# Binder changes against a Necator americanus SCP domain-containing protein

The target is an SCP domain-containing protein from Necator americanus.

Target sequence: MNASTITILAGLSLLFITTLTNKQVEEIPTSCTRVAGKNYIKPTLRGALHIIMKKESKFFRKYDCLLEKQAEVILNNNFKLKDDRVGCDGRSPLIREYERNKTGNGRKHKIFSEGIKEWMKEFNKTKCFGIYGCSLKQLNTSFHFACAFL

Starting binder: MSPEERRAVRAEIRRLERMIRRIEARLYRIVDGDVGGMSEEERPAEVRRLERLLQAIDVLKAEYEKMLQ

Computed backbone of the complex, before any changes:
């Protein structure tokens, strides 16, 4: 059976997708243990978070395990000082935090997408290097999500 | 490009967008723990596989979009 133009194009797309998938060269770290001492967020969540970050931002495409550690340190500190910078300063990591109550059918992927989307609305990227790392803390009544950007 | 060819390219872009949505839905089910029969050890590798697929589809979709301009 000869294929229509649409069928031929679908076949070519499948071939391209298979070829490009096999040529993927940059992946998120499988573990942060070697670089940062441990995984400060579960590897499955790190992978999903990276996909969501790439969807919401053209700029932050590189994951860093030391920034993941820094995000965990921020989540564990009770300084209560918010990072009020409007964007990167080219020197120190920019911190962003997002908290969501566990009421209803809260889903972890929505916490990531909601937080990242909110931050990216007014995020000045002029002095950023496109590097980030994140952690998630599950509390009794809430999720607390933080990222460090460089 | 002929009107028929443009129509075929637009149809293929829509098909790729549907594929993207199905892959994202699978990702969200994995993250939220809604996938039976997959161990915790298997989940990170599956997420990386889905990432590679999404990247490949995005590249291809962008090329088709350029053809319509």
């Amino acid at each position: 059976m000869n294929a229509s133009t649409i069928t031929i194009l679908a076949g070519l797309s499948l071939l391209f997708i298979t070829t490009l998938t096999n040529k993927q060269v940059e992946e998120i770290p499988t573990s942060c243990t070697r670089v940062a001492g441990k995984n400060y967020i579960k590897p499955t969540l790190r992978g999903a978070l990276h996909i969501i970050m790439k969807k919401e931002s053209k700029f932050f495409r590189k994951y860093d395990c030391l920034l993941e550690k820094q995000a965990e340190v921020i989540l564990n500190n009770n300084f209560k000082l918010k990072d009020d910078r409007v964007g990167c300063d080219g020197r120190s990591p920019l911190i962003r935090e997002y908290e969501r109550n566990k009421t209803g059918n809260g889903r972890k992927h929505k916490i990531f997408s909601e937080g990242i989307k909110e931050w990216m609305k007014e995020f000045n990227k002029t002095k950023c290097f496109g590097i980030y790392g994140c952690s998630l803390k599950q509390l009794n009544t809430s999720f607390h999500f933080a990222c460090a950007f460089l | 490009m002929s009107p028929e060819e443009r129509r075929a390219v637009r149809a293929e872009i829509r098909r790729l967008e549907r594929m993207i949505r199905r892959i994202e839905a699978r990702l969200y089910r994995i993250v939220d723990g809604d996938v039976g029969g997959m161990s915790e050890e298997e989940r990170p590798a599956e997420v990386r596989r889905l990432e590679r697929l999404l990247q490949a589809i995005d590249v291809l979709k962008a090329e088709y979009e350029k053809m319509l301009q």

All structures and outcomes here are computed predictions, not laboratory measurements.

## 1. p.Glu24Phe and p.Leu54Gln

Predicted affinity is much lower than for the starting design, which remains the running best. Binder Glu24 forms a salt bridge with target Lys55, which phenylalanine cannot make, while binder Leu54 only grazes target Ile51. The mutant has no reliable pose, so the cause is unclear.

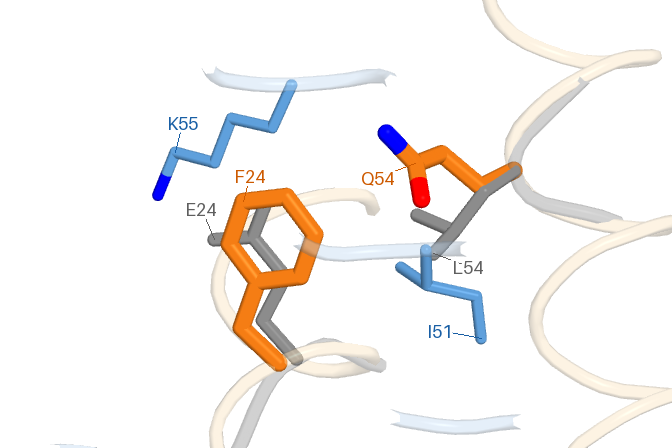
p.Glu24Phe and p.Leu54Gln overlaid on the earlier pose near target Ile51 and Lys55, with old side chains gray, new ones orange and target residues blue. These views use one predicted model apiece and draw its polar contacts as dashes; a bond that most other predictions lack is treated as absent in the text.

## 2. p.Glu4Ser and p.Leu54Gln

This pair lowers predicted affinity sharply and cannot be placed with confidence. Binder Glu4 and Leu54 merely brush target Thr5 and Ile51, respectively, so the old contacts do not explain the drop.

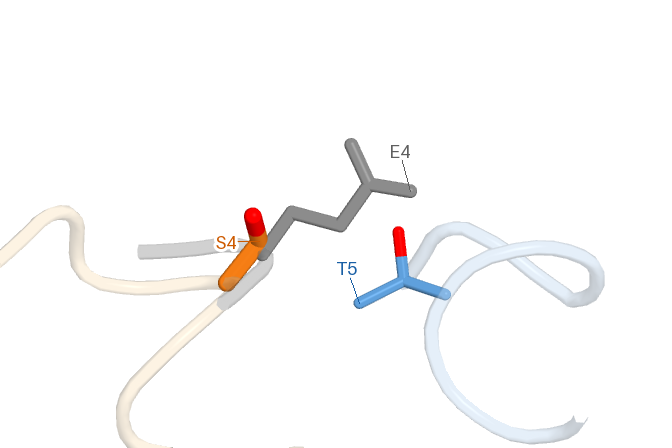
p.Glu4Ser beside target Thr5.

## 3. p.Ala8Met and p.Ala56Trp

Predicted affinity is far lower, with no dependable pose. Binder Ala8 rests on target Thr5, and binder Ala56 fits against target Ile17, Leu20 and Thr21. Larger side chains, especially tryptophan, may crowd these helical contacts.

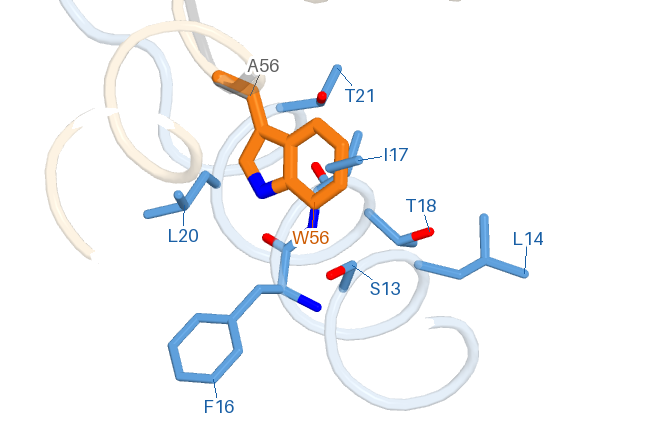
p.Ala56Trp overlaid on the earlier pose near target Ile17, Leu20 and Thr21.

## 4. p.Glu12Met and p.Asp58Gln

The mutant has much lower predicted affinity and no settled pose. Binder Glu12 lies against target Leu9 and Ala10 and makes a hydrogen bond to target Ser13 that methionine is ill suited to replace. Binder Asp58 has no consistent contact. Neither change can be singled out.

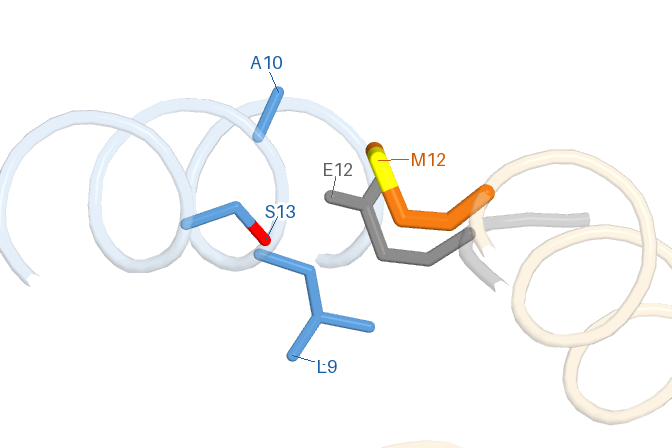
p.Glu12Met near target Leu9, Ala10 and Ser13.

## 5. p.Arg15Gln and p.Tyr28Phe

Predicted affinity falls far below the running best, and the pose is uncertain. Binder Arg15 hydrogen-bonds to the backbone of target Ala10, and binder Tyr28 leans on target His109. Either glutamine's shorter reach or the missing tyrosine hydroxyl could matter.

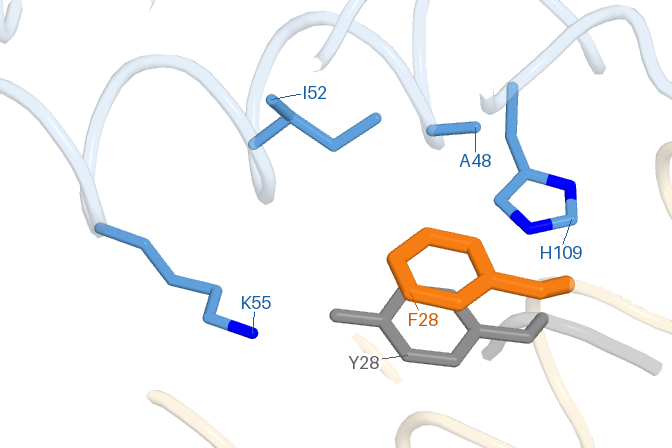
p.Tyr28Phe near target Ile52, Lys55 and His109.

## 6. p.Glu12Met and p.Glu24Phe

Predicted affinity is higher, making this the new running best. Binder Phe24 replaces the salt bridge with packing against target Ile51 and Lys55, plausibly because a ring suits isoleucine and lysine's hydrocarbon stem. Binder Met12 only grazes target Ala10, without the bond to Ser13.

The pose shifts, bringing binder Val31 onto target Leu45 and binder Arg15 off target Ala10. Both changes appeared in much weaker predictions with other partners, so context evidently matters.

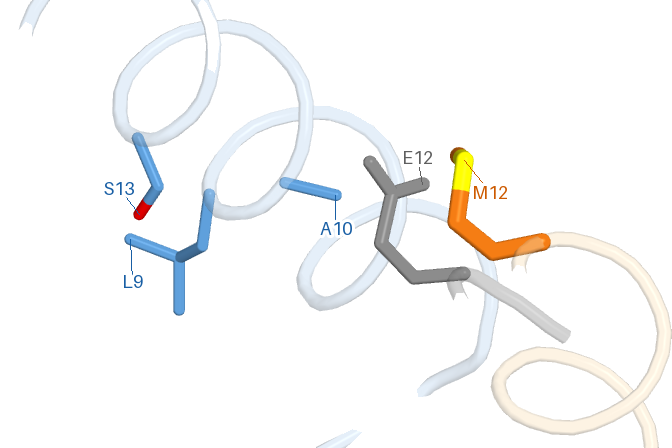
p.Glu12Met beside target Leu9, Ala10 and Ser13.

## 7. p.Asp32Asn and p.Arg48Lys

These changes give much lower predicted affinity and no trustworthy pose. Binder Asp32 touches target Arg107 and hydrogen-bonds to target His109 and the backbone of Lys108 and His109. Binder Arg48 hardly reaches target Thr30. Losing a negative charge beside that basic patch is the likelier cause, though it is not tested alone.

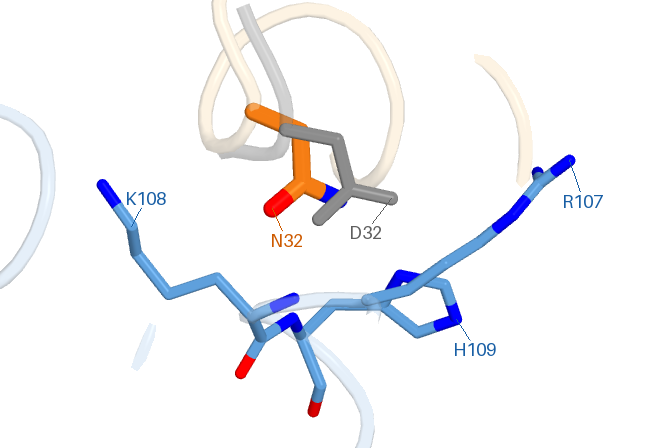
p.Asp32Asn overlaid on the earlier pose at target Arg107, Lys108 and His109.

## 8. p.Leu27Ala and p.Tyr64His

Predicted affinity is again far lower, without a reliable pose. Binder Leu27 covers target Ala48 and Ile51, and binder Tyr64 sits against target Ala10. Both replacements are smaller and probably give up nonpolar packing.

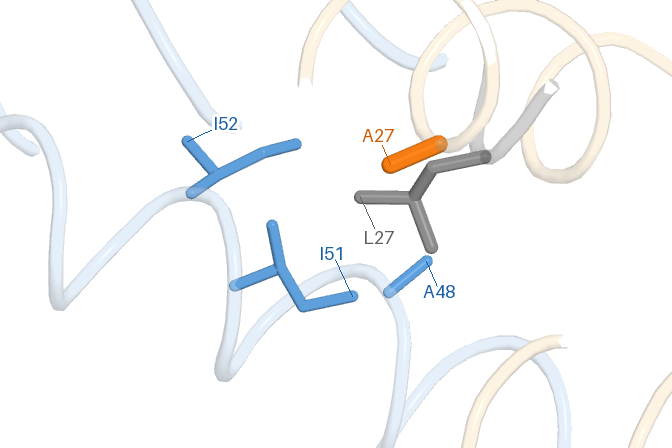
p.Leu27Ala near target Ala48, Ile51 and Ile52.

## 9. p.Glu5Arg and p.Val9Ala

Predicted affinity is about the same, and the running best stands. Binder Glu5 touches target Met1 and Ile6 and hydrogen-bonds to the Met1 backbone, while binder Val9 skims target Ile6. Neither replacement keeps a steady contact, suggesting these interactions contribute little.

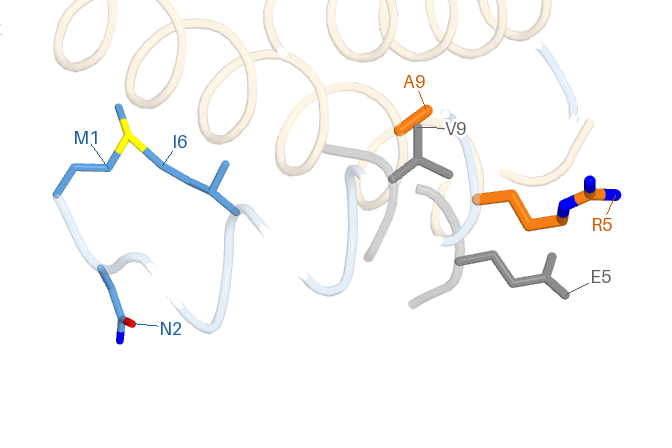
p.Glu5Arg and p.Val9Ala near target Met1, Asn2 and Ile6.

## 10. p.Glu51Lys and p.Leu54Phe

This mutant's predicted affinity is lower. Binder position 51 still touches target Ile51 but loses its salt bridge to target Lys54, and now carries a like charge. Binder Phe54 adds packing against target Ile51, Lys54 and Lys55. The pose shifts, pulling binder Arg43 and Pro44 off target Thr44. Charge repulsion may outweigh the added packing.

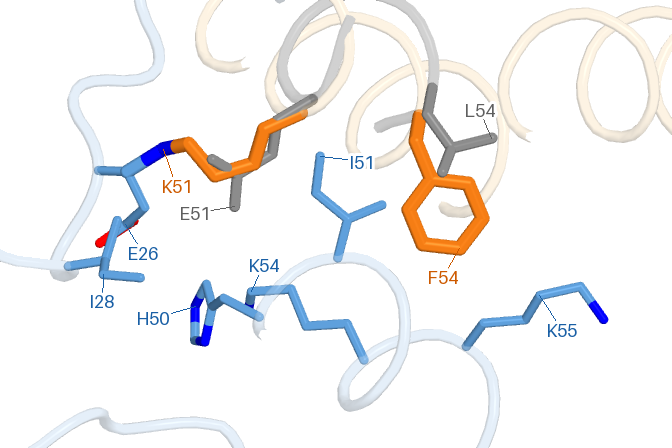
p.Glu51Lys and p.Leu54Phe near target Ile51, Lys54 and Lys55.

## 11. p.Glu51Ser and p.Leu54Gln

The pair gives higher predicted affinity and becomes the running best. Binder Ser51 trades the salt bridge for hydrogen bonds to target Lys54. Binder Gln54 bonds to that lysine and to the backbone of target Ile51, which leucine only grazed. Neutral polar groups seem to suit this spot.

As the pose shifts, binder Met12, Met19 and Phe24 pick up target Leu9, Ile17 and Ile52, respectively. Gln54 fared badly in mutants 1 and 2, so its value probably depends on its surroundings.

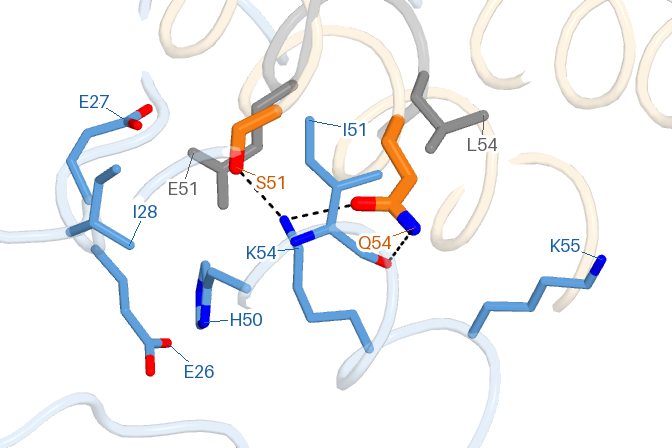
p.Glu51Ser and p.Leu54Gln around target Ile51 and Lys54.

## 12. p.Arg52Met and p.Leu53Glu

Predicted affinity drops a long way. Binder Arg52 lies against target Glu27, whereas methionine meets target Val25. Binder Leu53 lightly touches target Ile17 and Thr21, whereas glutamate makes no steady contact. Removing a positive charge near an acidic loop and adding a negative one near a greasy helix could both hurt.

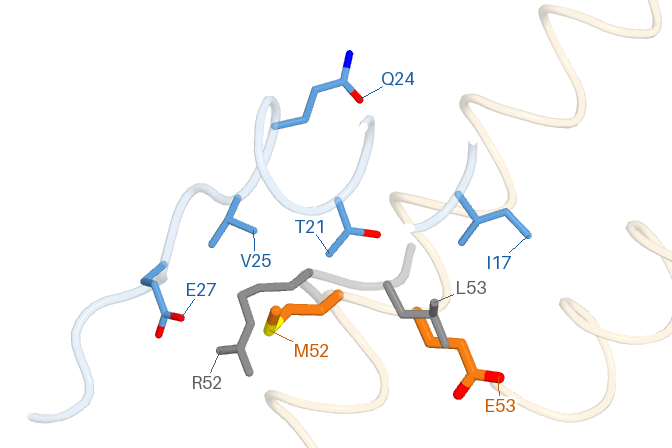
p.Arg52Met and p.Leu53Glu near target Ile17, Thr21, Val25 and Glu27.

## 13. p.Met12Asp and p.Phe24Tyr

The result is much lower predicted affinity. The pose shifts, and binder Asp12 meets target Ile8 instead of Leu9 and Ala10. Binder Tyr24 keeps target Ile51 and Lys55 but loses Ile52. Both changes add polarity against largely nonpolar surfaces, a possible reason for the loss.

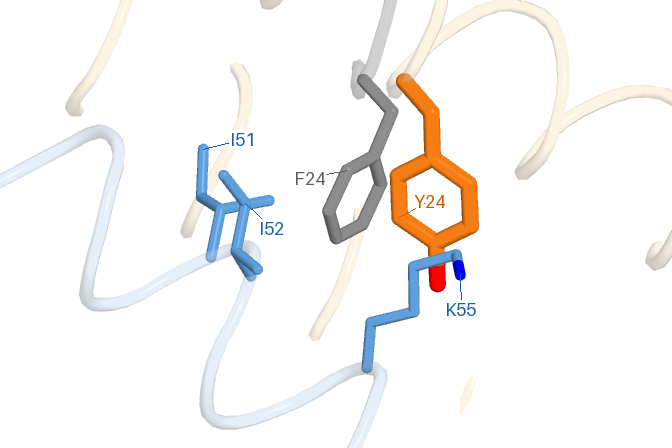
p.Phe24Tyr against target Ile51, Ile52 and Lys55.

## 14. p.Glu40Ser and p.Pro44Leu

Predicted affinity is higher, and both changes join the running best. Binder Ser40 just reaches target Thr44, where glutamate had no steady contact. Binder Leu44 keeps proline's packing on target Pro43 and adds a backbone hydrogen bond to target Thr44, perhaps through the amide hydrogen that proline lacks. Binder Arg48 also gains a salt bridge to target Glu26 and a hydrogen bond to target Thr30.

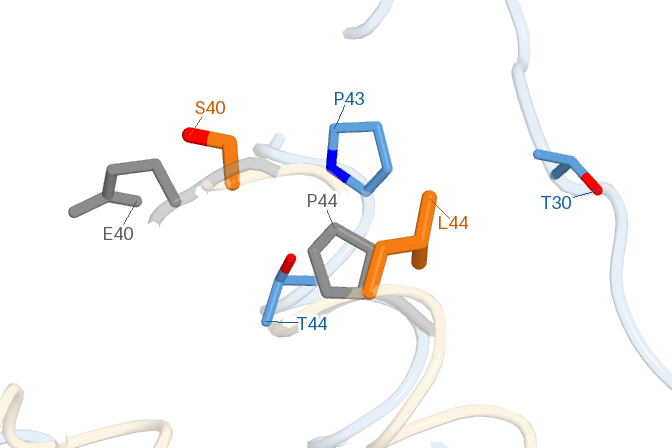
p.Pro44Leu and p.Glu40Ser near target Thr30, Pro43 and Thr44.

## 15. p.Arg48Met and p.Gln54Leu

Together these lower predicted affinity. Binder Met48 exchanges arginine's polar bonds for packing against target Glu27, Ile28 and Thr30. Binder Leu54 cannot make glutamine's hydrogen bonds to target Ile51 and Lys54, and only brushes Ile51. Either loss could be responsible.

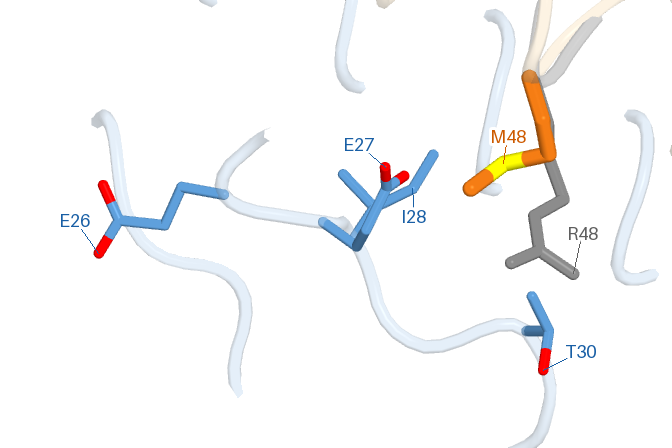
p.Arg48Met along target Glu26, Glu27, Ile28 and Thr30.

## 16. p.Ser40Asp and p.Arg48Met

Predicted affinity is essentially unchanged, so the running best stays. Binder Asp40 grazes target Thr44, as serine does, and also Lys42. Binder Met48 again gives up the salt bridge, resting on target Ile28 and Thr30. Unless Asp40 compensates, that bridge is dispensable, which points to p.Gln54Leu as the costly change in mutant 15.

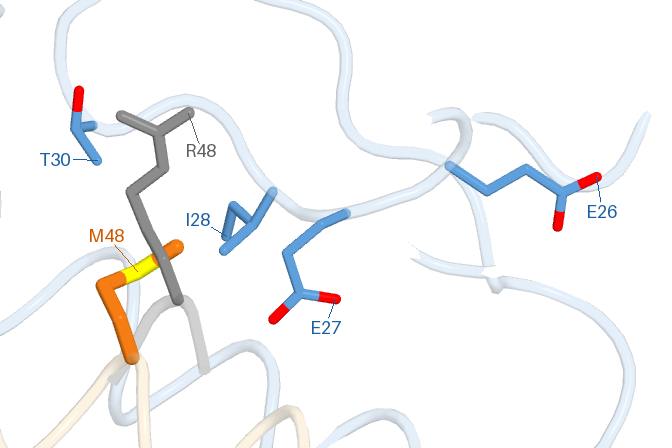
p.Arg48Met near target Glu26, Ile28 and Thr30.

## 17. p.Val31Phe and p.Arg52Ser

Predicted affinity is far lower. Binder Phe31 keeps valine's contacts with target Leu45, Lys108 and His109 and extends to Ala48, Leu49, Ile52, Phe112 and Phe143. Binder Ser52 loses arginine's contact with target Gln24 and its salt bridge to target Glu26. The ring may be too bulky, or the lost arginine may outweigh its extra packing.

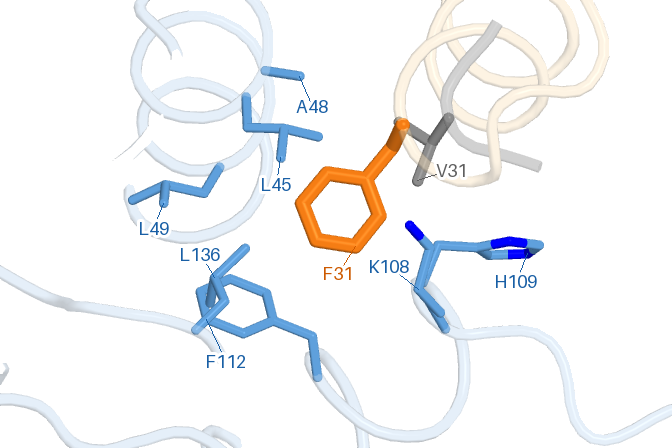
p.Val31Phe among target Leu45, Ala48, Leu49, His109 and Phe112.

## What the predictions favor

The best design is mutant 14, with much higher predicted affinity than the start and a confidently modelled interface. It carries p.Glu12Met, p.Glu24Phe, p.Glu40Ser, p.Pro44Leu, p.Glu51Ser and p.Leu54Gln.

Final binder: MSPEERRAVRAMIRRLERMIRRIFARLYRIVDGDVGGMSSEERLAEVRRLSRLQQAIDVLKAEYEKMLQ

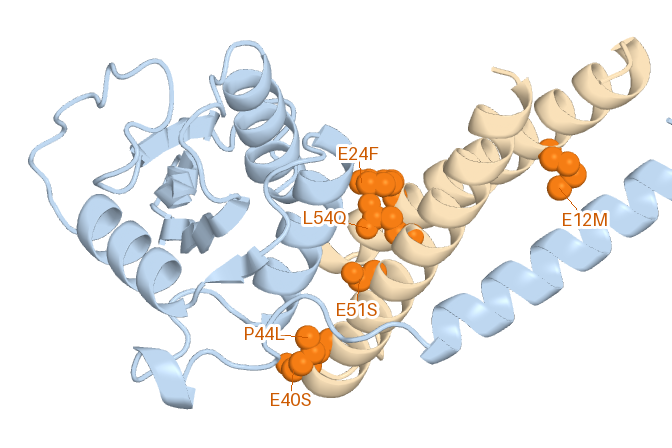
The final complex, with the target pale blue, the binder pale orange and side chains that differ from the start as orange spheres.

Because the changes come in pairs, individual preferences are inferences. The predictions favor nonpolar binder residues against the target's helices: Phe24, Leu27 and Val31 on the surface running from Leu45 to Ile52, and Met12, Ala56 and Leu60 along Leu9 to Leu20.

Around that packing, they favor acidic binder Asp32 at target Arg107 to His109, neutral hydrogen-bonding Ser51 and Gln54 at target Lys54, and basic Arg52 near target Glu26. Binder Leu44, paired with Ser40, offers a backbone bond to target Thr44. Binder positions 5, 9, 40 and 48 appear more tolerant.

The predictions argue against extra bulk at binder positions 31 and 56, shrinking Leu27, lysine at 51, aspartate at 12 combined with tyrosine at 24, and removing the charge from Asp32 or Arg52.